Designing a nanobody against a ParE-like toxin

The target is a type II bacterial toxin-antitoxin system ParE-like toxin domain-containing protein.

Target sequence: MIEVCQSNGFRRAYKRLNPNQKADVDDAVSAIVQDPTQGEAKRGDLAGVFVYKFQCVGSRFLLAYEYDPQTRRLLLVGAHENFYRDLKR

Starting nanobody sequence: QVQLVESGGGLVQPGGSLRLSCVASGFTFSSNTNYAMGWFRQAPGKEREGLSRIHFLLGGSTSYSDSVKGRFTISRDNAKNTVYLQMNSLKPEDTAVYYCARADKYTRGKWEFDYWGQGTQVTVSS

Structure prediction before any mutation:
């Protein structure tokens, strides 16, 4: 069983979403839970972080996470603008 | 063994309401699990139509097809291992067999529903 953990940053970002956005984010999370290699591996300051791109109510969203064989740690979700700056905080 | 059993169907007049139940066995509803459940319907001679979906991961978000949005509400009660479909403002075109289903796989932008109930008949007629 894969354990899904949420950072405080993810929780806050998710809480701000409307119901239709949450549905698309839930699908995106399901995708990386089933296959975490779908995200792009990041480098440098974000080494170990993966970013999965998806459509969220017609807009491009990013989902940042870490994983190992037993866990997925959700770090942040949102639109591309300021995403990487917010992720590095 | 996963089993899904629908109930609550019947005959109702246009404008009426029904609440369908889908009792699950062979697994226990819990938050933070990676599957979705949904309601589908099929009228004679028509293709099966997806109506609503509920997630069990994160906040348990819901979604609806345009044909039922605003009239139908999906919900769940984890303690009773049951998913519901509240159907309001029913129309003759809602007449169909209604199915509950579970999907464990999300691939190519779609949930793959592999577990199905036997269905419950809903008839909306004067």

All structures and effects on binding described here are computed predictions, not laboratory measurements.

With the starting nanobody as the baseline, what do the CDR2 changes R53N and L57I do?

Prediction: The design ranks worse, so the baseline stays. R53 forms a salt bridge with target D27, whereas the shorter, neutral asparagine makes no lasting contact. I57 keeps leucine's contact with target V4 and adds V29. The lost bridge may outweigh that gain, though neither change is tested alone and other contacts shift too.

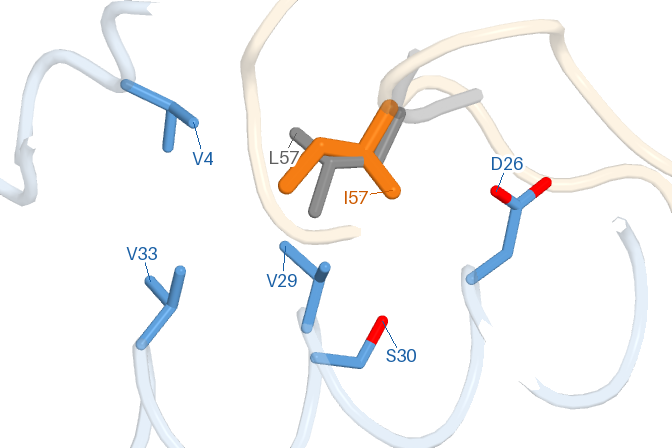
L57I near target V4, V29 and S30, with the old side chain gray, the new one orange and target residues blue. These views use one predicted model apiece and draw its polar contacts as dashes; the text counts only contacts that most of the models share.

What happens with N32G and A36V in CDR1?

Prediction: The pair is predicted to strengthen binding and enters the baseline. N32 only grazes target V4, neither new residue makes steady contact, and binder L58 loses its contact with target Q6. The contacts do not explain the gain.

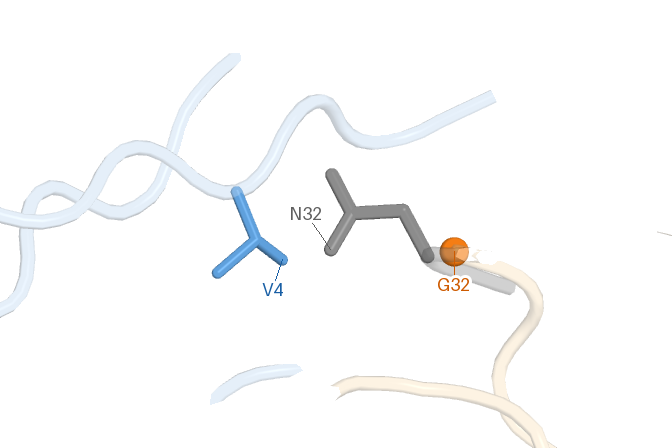
N32G beside target V4.

How does the design fare with R53H and L58W in CDR2?

Prediction: It ranks far lower. H53 only brushes target D27, giving up the salt bridge. L58 rests against target F10, Y14, D26 and V29; tryptophan loses Y14, adds V4, Q6 and L74, and hydrogen bonds to D26. Despite these extra contacts, the lost bridge, the bulky ring or both may be costly.

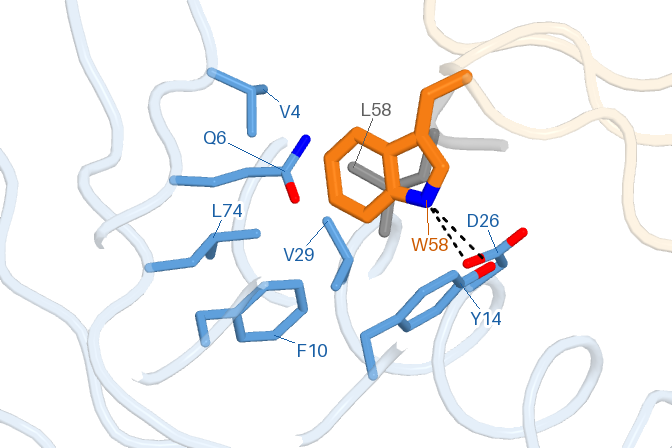
L58W among target V4, Q6, F10, Y14, D26, V29 and L74.

What does H55N do in CDR2?

Prediction: The predicted effect is negative. H55 lies against target D26 and hydrogen bonds to D27. Asparagine keeps the first contact but loses the bond, perhaps because it is too short to reach.

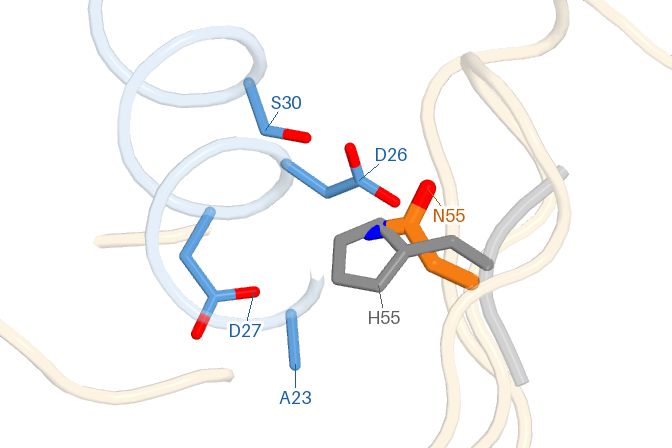
H55N near target A23, D26, D27 and S30.

What about H55M at the same position?

Prediction: This design also ranks worse. Methionine still touches target D26 but has no side-chain donor to replace histidine's hydrogen bond to D27. Filling the space appears to be insufficient here.

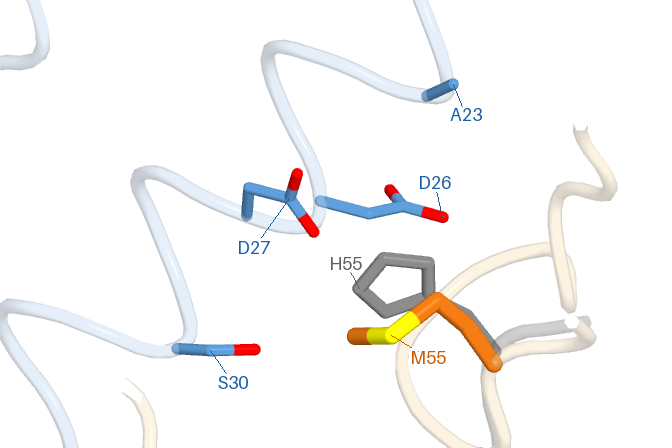
H55M with target A23, D26, D27 and S30.

What follows from D104H in CDR3?

Prediction: The change is predicted to weaken binding. Both residues hydrogen bond to target Q34 through the binder's backbone, which needs no particular side chain, so the contacts leave the decline unexplained.

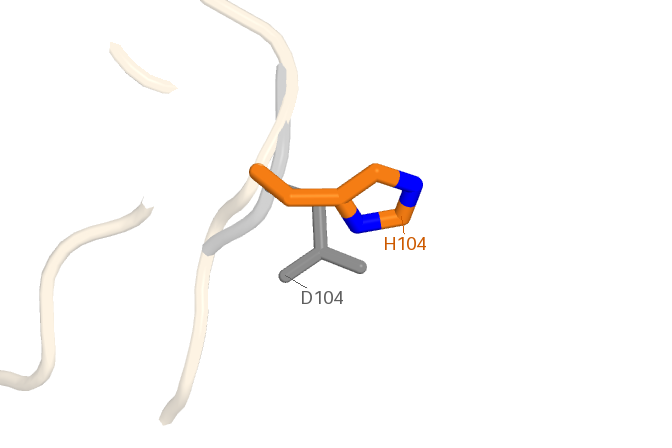
D104H, with no target residue close enough to be drawn.

How do L58A in CDR2 and K105A in CDR3 affect the design?

Prediction: It ranks far worse, and its position on the target becomes uncertain. In the baseline, L58 nestles against target F10, Y14, D26 and V29, while K105 scarcely reaches target Q34. Alanine's methyl group would cover little of that largely hydrophobic patch, making L58A the likelier cause, although it is not tested alone.

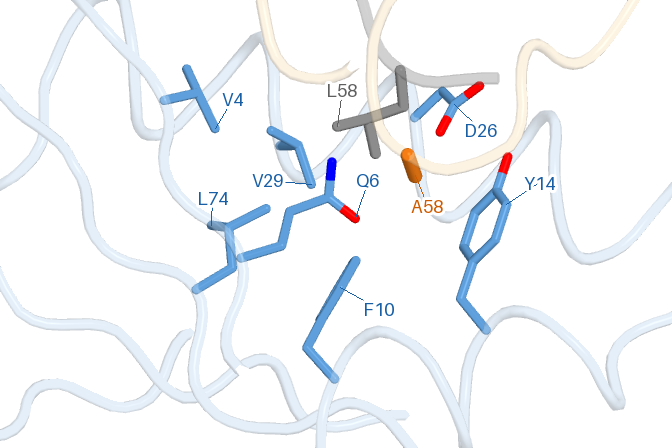
L58A with nearby target residues, including F10, Y14, D26 and V29.

What is the effect of H55E in CDR2?

Prediction: The predicted effect is strongly negative, and no reliable complex emerges. Where histidine touches target D26 and bonds to D27, glutamate would bring a negative charge up to two aspartates. Repulsion is the likely reason it fares worse than asparagine or methionine.

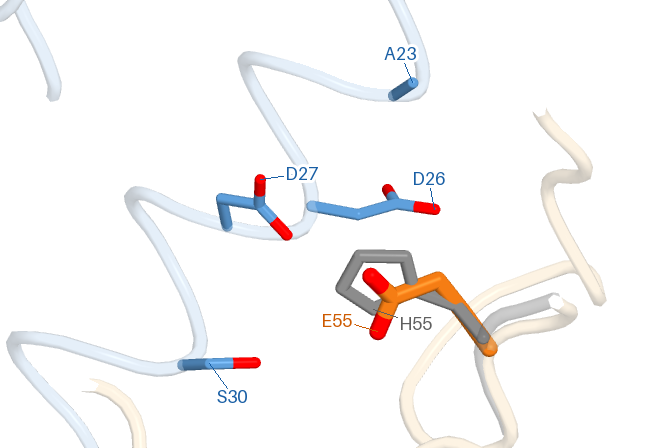
H55E beside target A23, D26, D27 and S30.

And what is the effect of H55R?

Prediction: The design ranks higher and becomes the baseline. Arginine keeps the contact with target D26, adds A23, and replaces histidine's hydrogen bond to D27 with a salt bridge. Its length and positive charge seem to suit this acidic stretch of helix. Binder R53 loses its own bridge to D27, so the aspartate in effect switches partners.

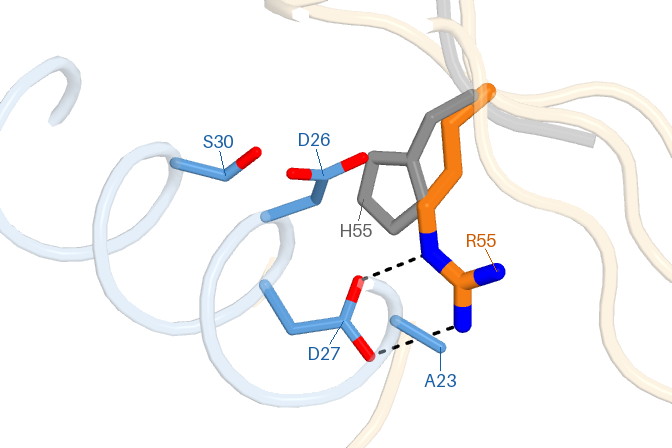
H55R near target A23, D26, D27 and S30.

What do Y106K and W111K do in CDR3?

Prediction: Together they are predicted to weaken binding greatly, leaving no dependable placement. Y106 lies against target D27 and A31 and bonds through its backbone to Q34. W111 touches target D27 and S30 and hydrogen bonds to D27. Flexible lysines probably cannot replace these broad rings, even with a negative charge nearby.

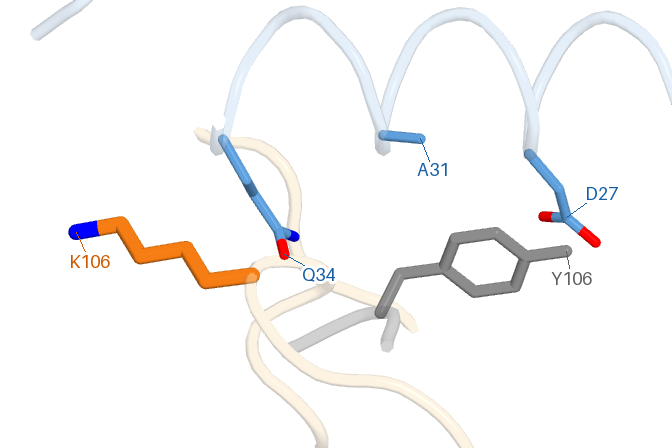
Y106K laid onto the earlier design's pose, with target D27, A31 and Q34.

How does a design with L57F in CDR2 and Y106S in CDR3 compare?

Prediction: It ranks far lower, and its contacts cannot be modelled with confidence. Phenylalanine may crowd the spot where L57 meets target V29 and S30, while serine lacks the ring that Y106 lays against target D27 and A31. Either or both could be responsible.

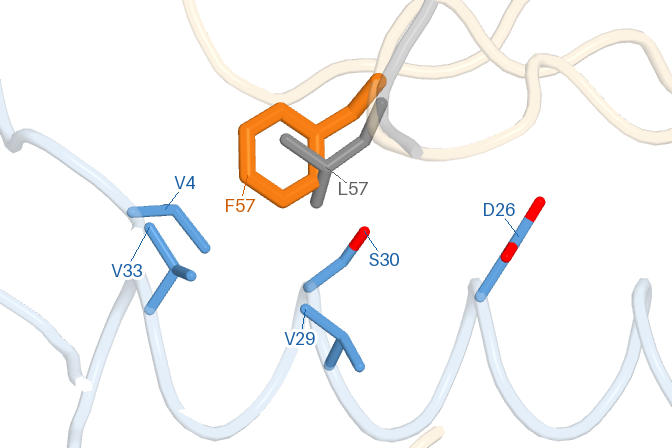
L57F among target V4, D26, V29, S30 and V33.

What happens with W111N alone in CDR3?

Prediction: The design ranks far worse, with no trustworthy bound arrangement. Asparagine can donate a hydrogen bond, but it probably lacks the reach and surface that tryptophan offers target D27 and S30. This single change shows that W111 matters to the prediction by itself.

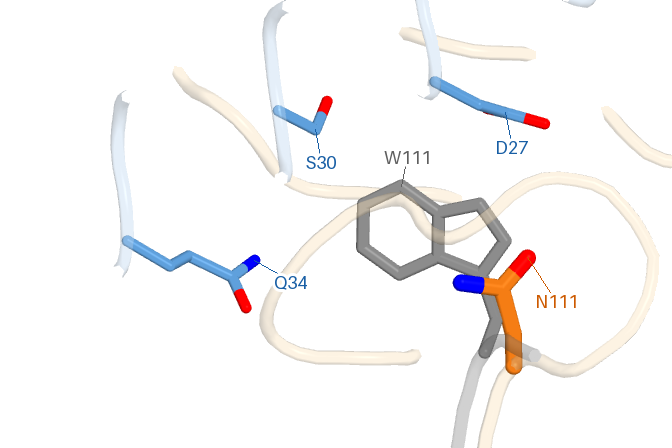
W111N laid onto the earlier design's pose, with target D27, S30 and Q34.

What does the neighbouring change K110R do?

Prediction: The rank is essentially unchanged, and the baseline keeps K110. Neither lysine nor arginine holds a contact with the target, and the swap preserves the charge.

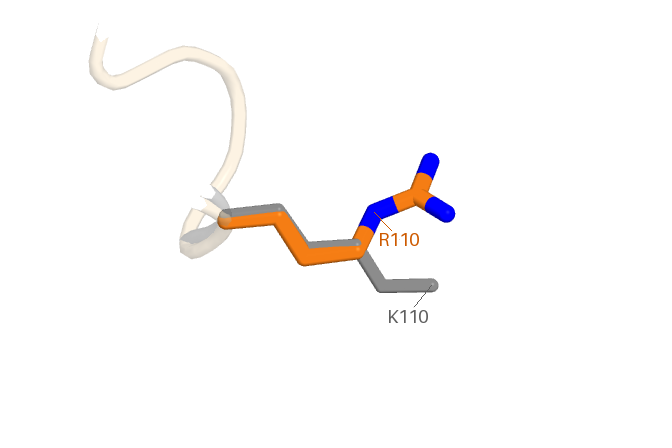
K110R, with no target residue near enough to appear.

What comes of N34D in CDR1 with Y106H in CDR3?

Prediction: The predicted effect is strongly negative, and the binder cannot be placed reliably. Binder N34 hydrogen bonds to target S30 and sits against S30, V33 and Q34. Aspartate would remove the amide donor and could partly bury a charge, while H106 offers target D27 and A31 a smaller ring. This design cannot separate the two effects.

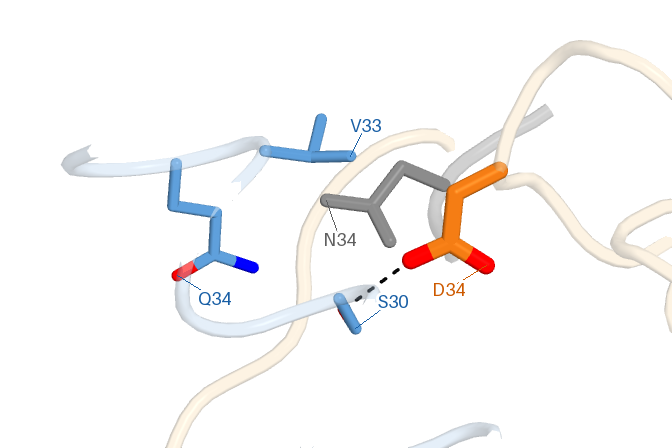
N34D near target S30, V33 and Q34.

What comes of T33E in CDR1 with F113Y in CDR3?

Prediction: The design ranks better, and both changes join the baseline. T33 only skims target M1, whereas the longer glutamate settles against it. Binder position 113 makes no steady contact with either ring. The added packing may explain the gain, but neither change can be credited alone.

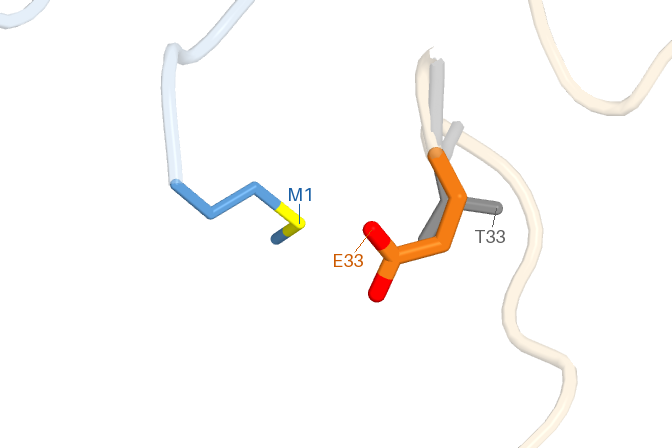
T33E beside target M1.

How do S31D in CDR1 and K105Y in CDR3 fare?

Prediction: They are predicted to weaken binding. Binder position 31 has no lasting contact before or after, and Y105, like lysine, only grazes target Q34. The contacts offer no clear reason.

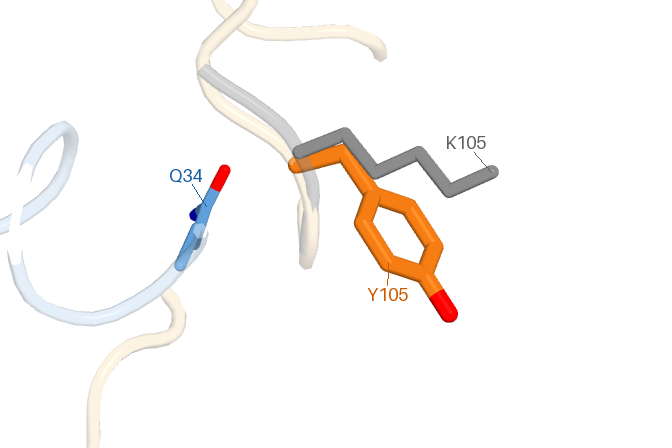
K105Y beside target Q34.

What if T62V in CDR2 is paired with Y106H in CDR3?

Prediction: The design ranks lower. Binder position 62 brushes target A23 either way. H106 keeps tyrosine's contact with target D27 and the backbone bond to Q34 but loses A31, a plausible cause. The decline is milder than when Y106H accompanies N34D, suggesting that N34D does harm of its own, though the baselines differ.

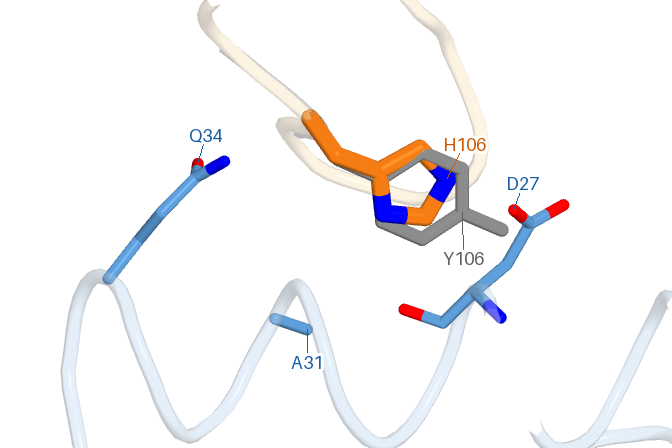
Y106H near target D27, A31 and Q34.

What do R55Y and G60Y do in CDR2?

Prediction: The design ranks about the same, so the baseline stays. Y55 replaces arginine's salt bridge with hydrogen bonds to target D27 and the backbone of A23, and lies against A23, D26 and D27. G60 skims target D26, while Y60 makes no steady contact. The new bonds may offset the lost charge, but contacts also come and go elsewhere.

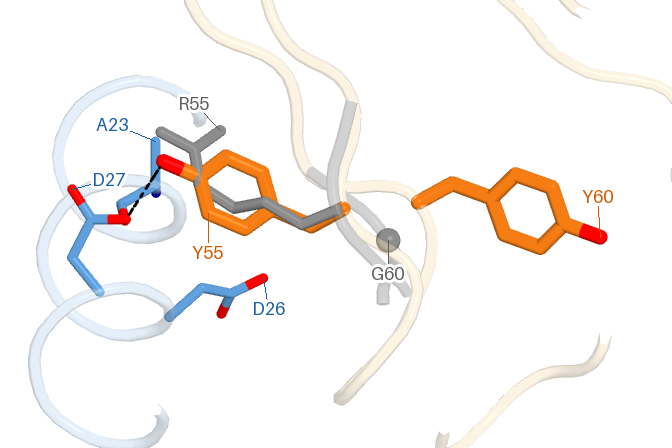
R55Y and G60Y with target A23, D26 and D27.

The best design overall carries N32G, T33E, A36V, H55R and F113Y. It ranks far higher than the start, and its interface is predicted with confidence.

Final sequence: QVQLVESGGGLVQPGGSLRLSCVASGFTFSSGENYVMGWFRQAPGKEREGLSRIRFLLGGSTSYSDSVKGRFTISRDNAKNTVYLQMNSLKPEDTAVYYCARADKYTRGKWEYDYWGQGTQVTVSS

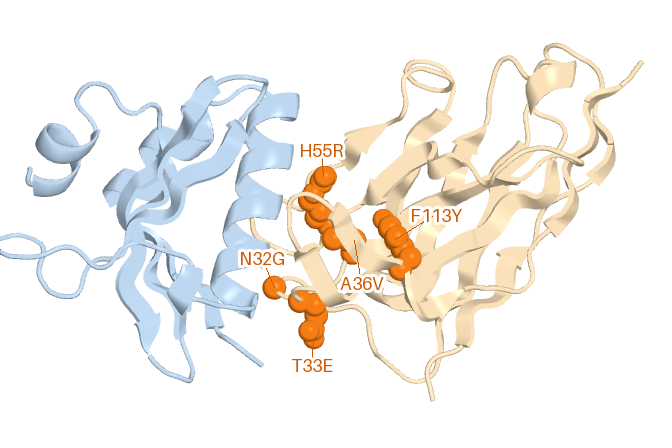
The final complex, with the target pale blue, the binder pale orange and side chains that differ from the start as orange spheres.

The predictions favor a binder that covers the target helix around A23 to Q34 and gives its aspartates polar partners. Binder position 55 does best with a long hydrogen bond donor that reaches target D27: arginine, or possibly tyrosine. Binder S61 bonds to target D26, though it is never varied. In CDR3, the favored side chains are large aromatics, W111 and probably Y106, while the backbones at 104 and 106 bond to target Q34. Paired changes suggest keeping leucines at 57 and 58, against the target's hydrophobic surface around V29 and F10, and a neutral amide at 34, facing target S30.

The predictions disfavor a negative charge at binder position 55, or any side chain there that fails to bond to target D27. They also argue against shrinking W111 and, on less direct evidence, against shrinking L58 or Y106, enlarging either leucine, or making N34 acidic.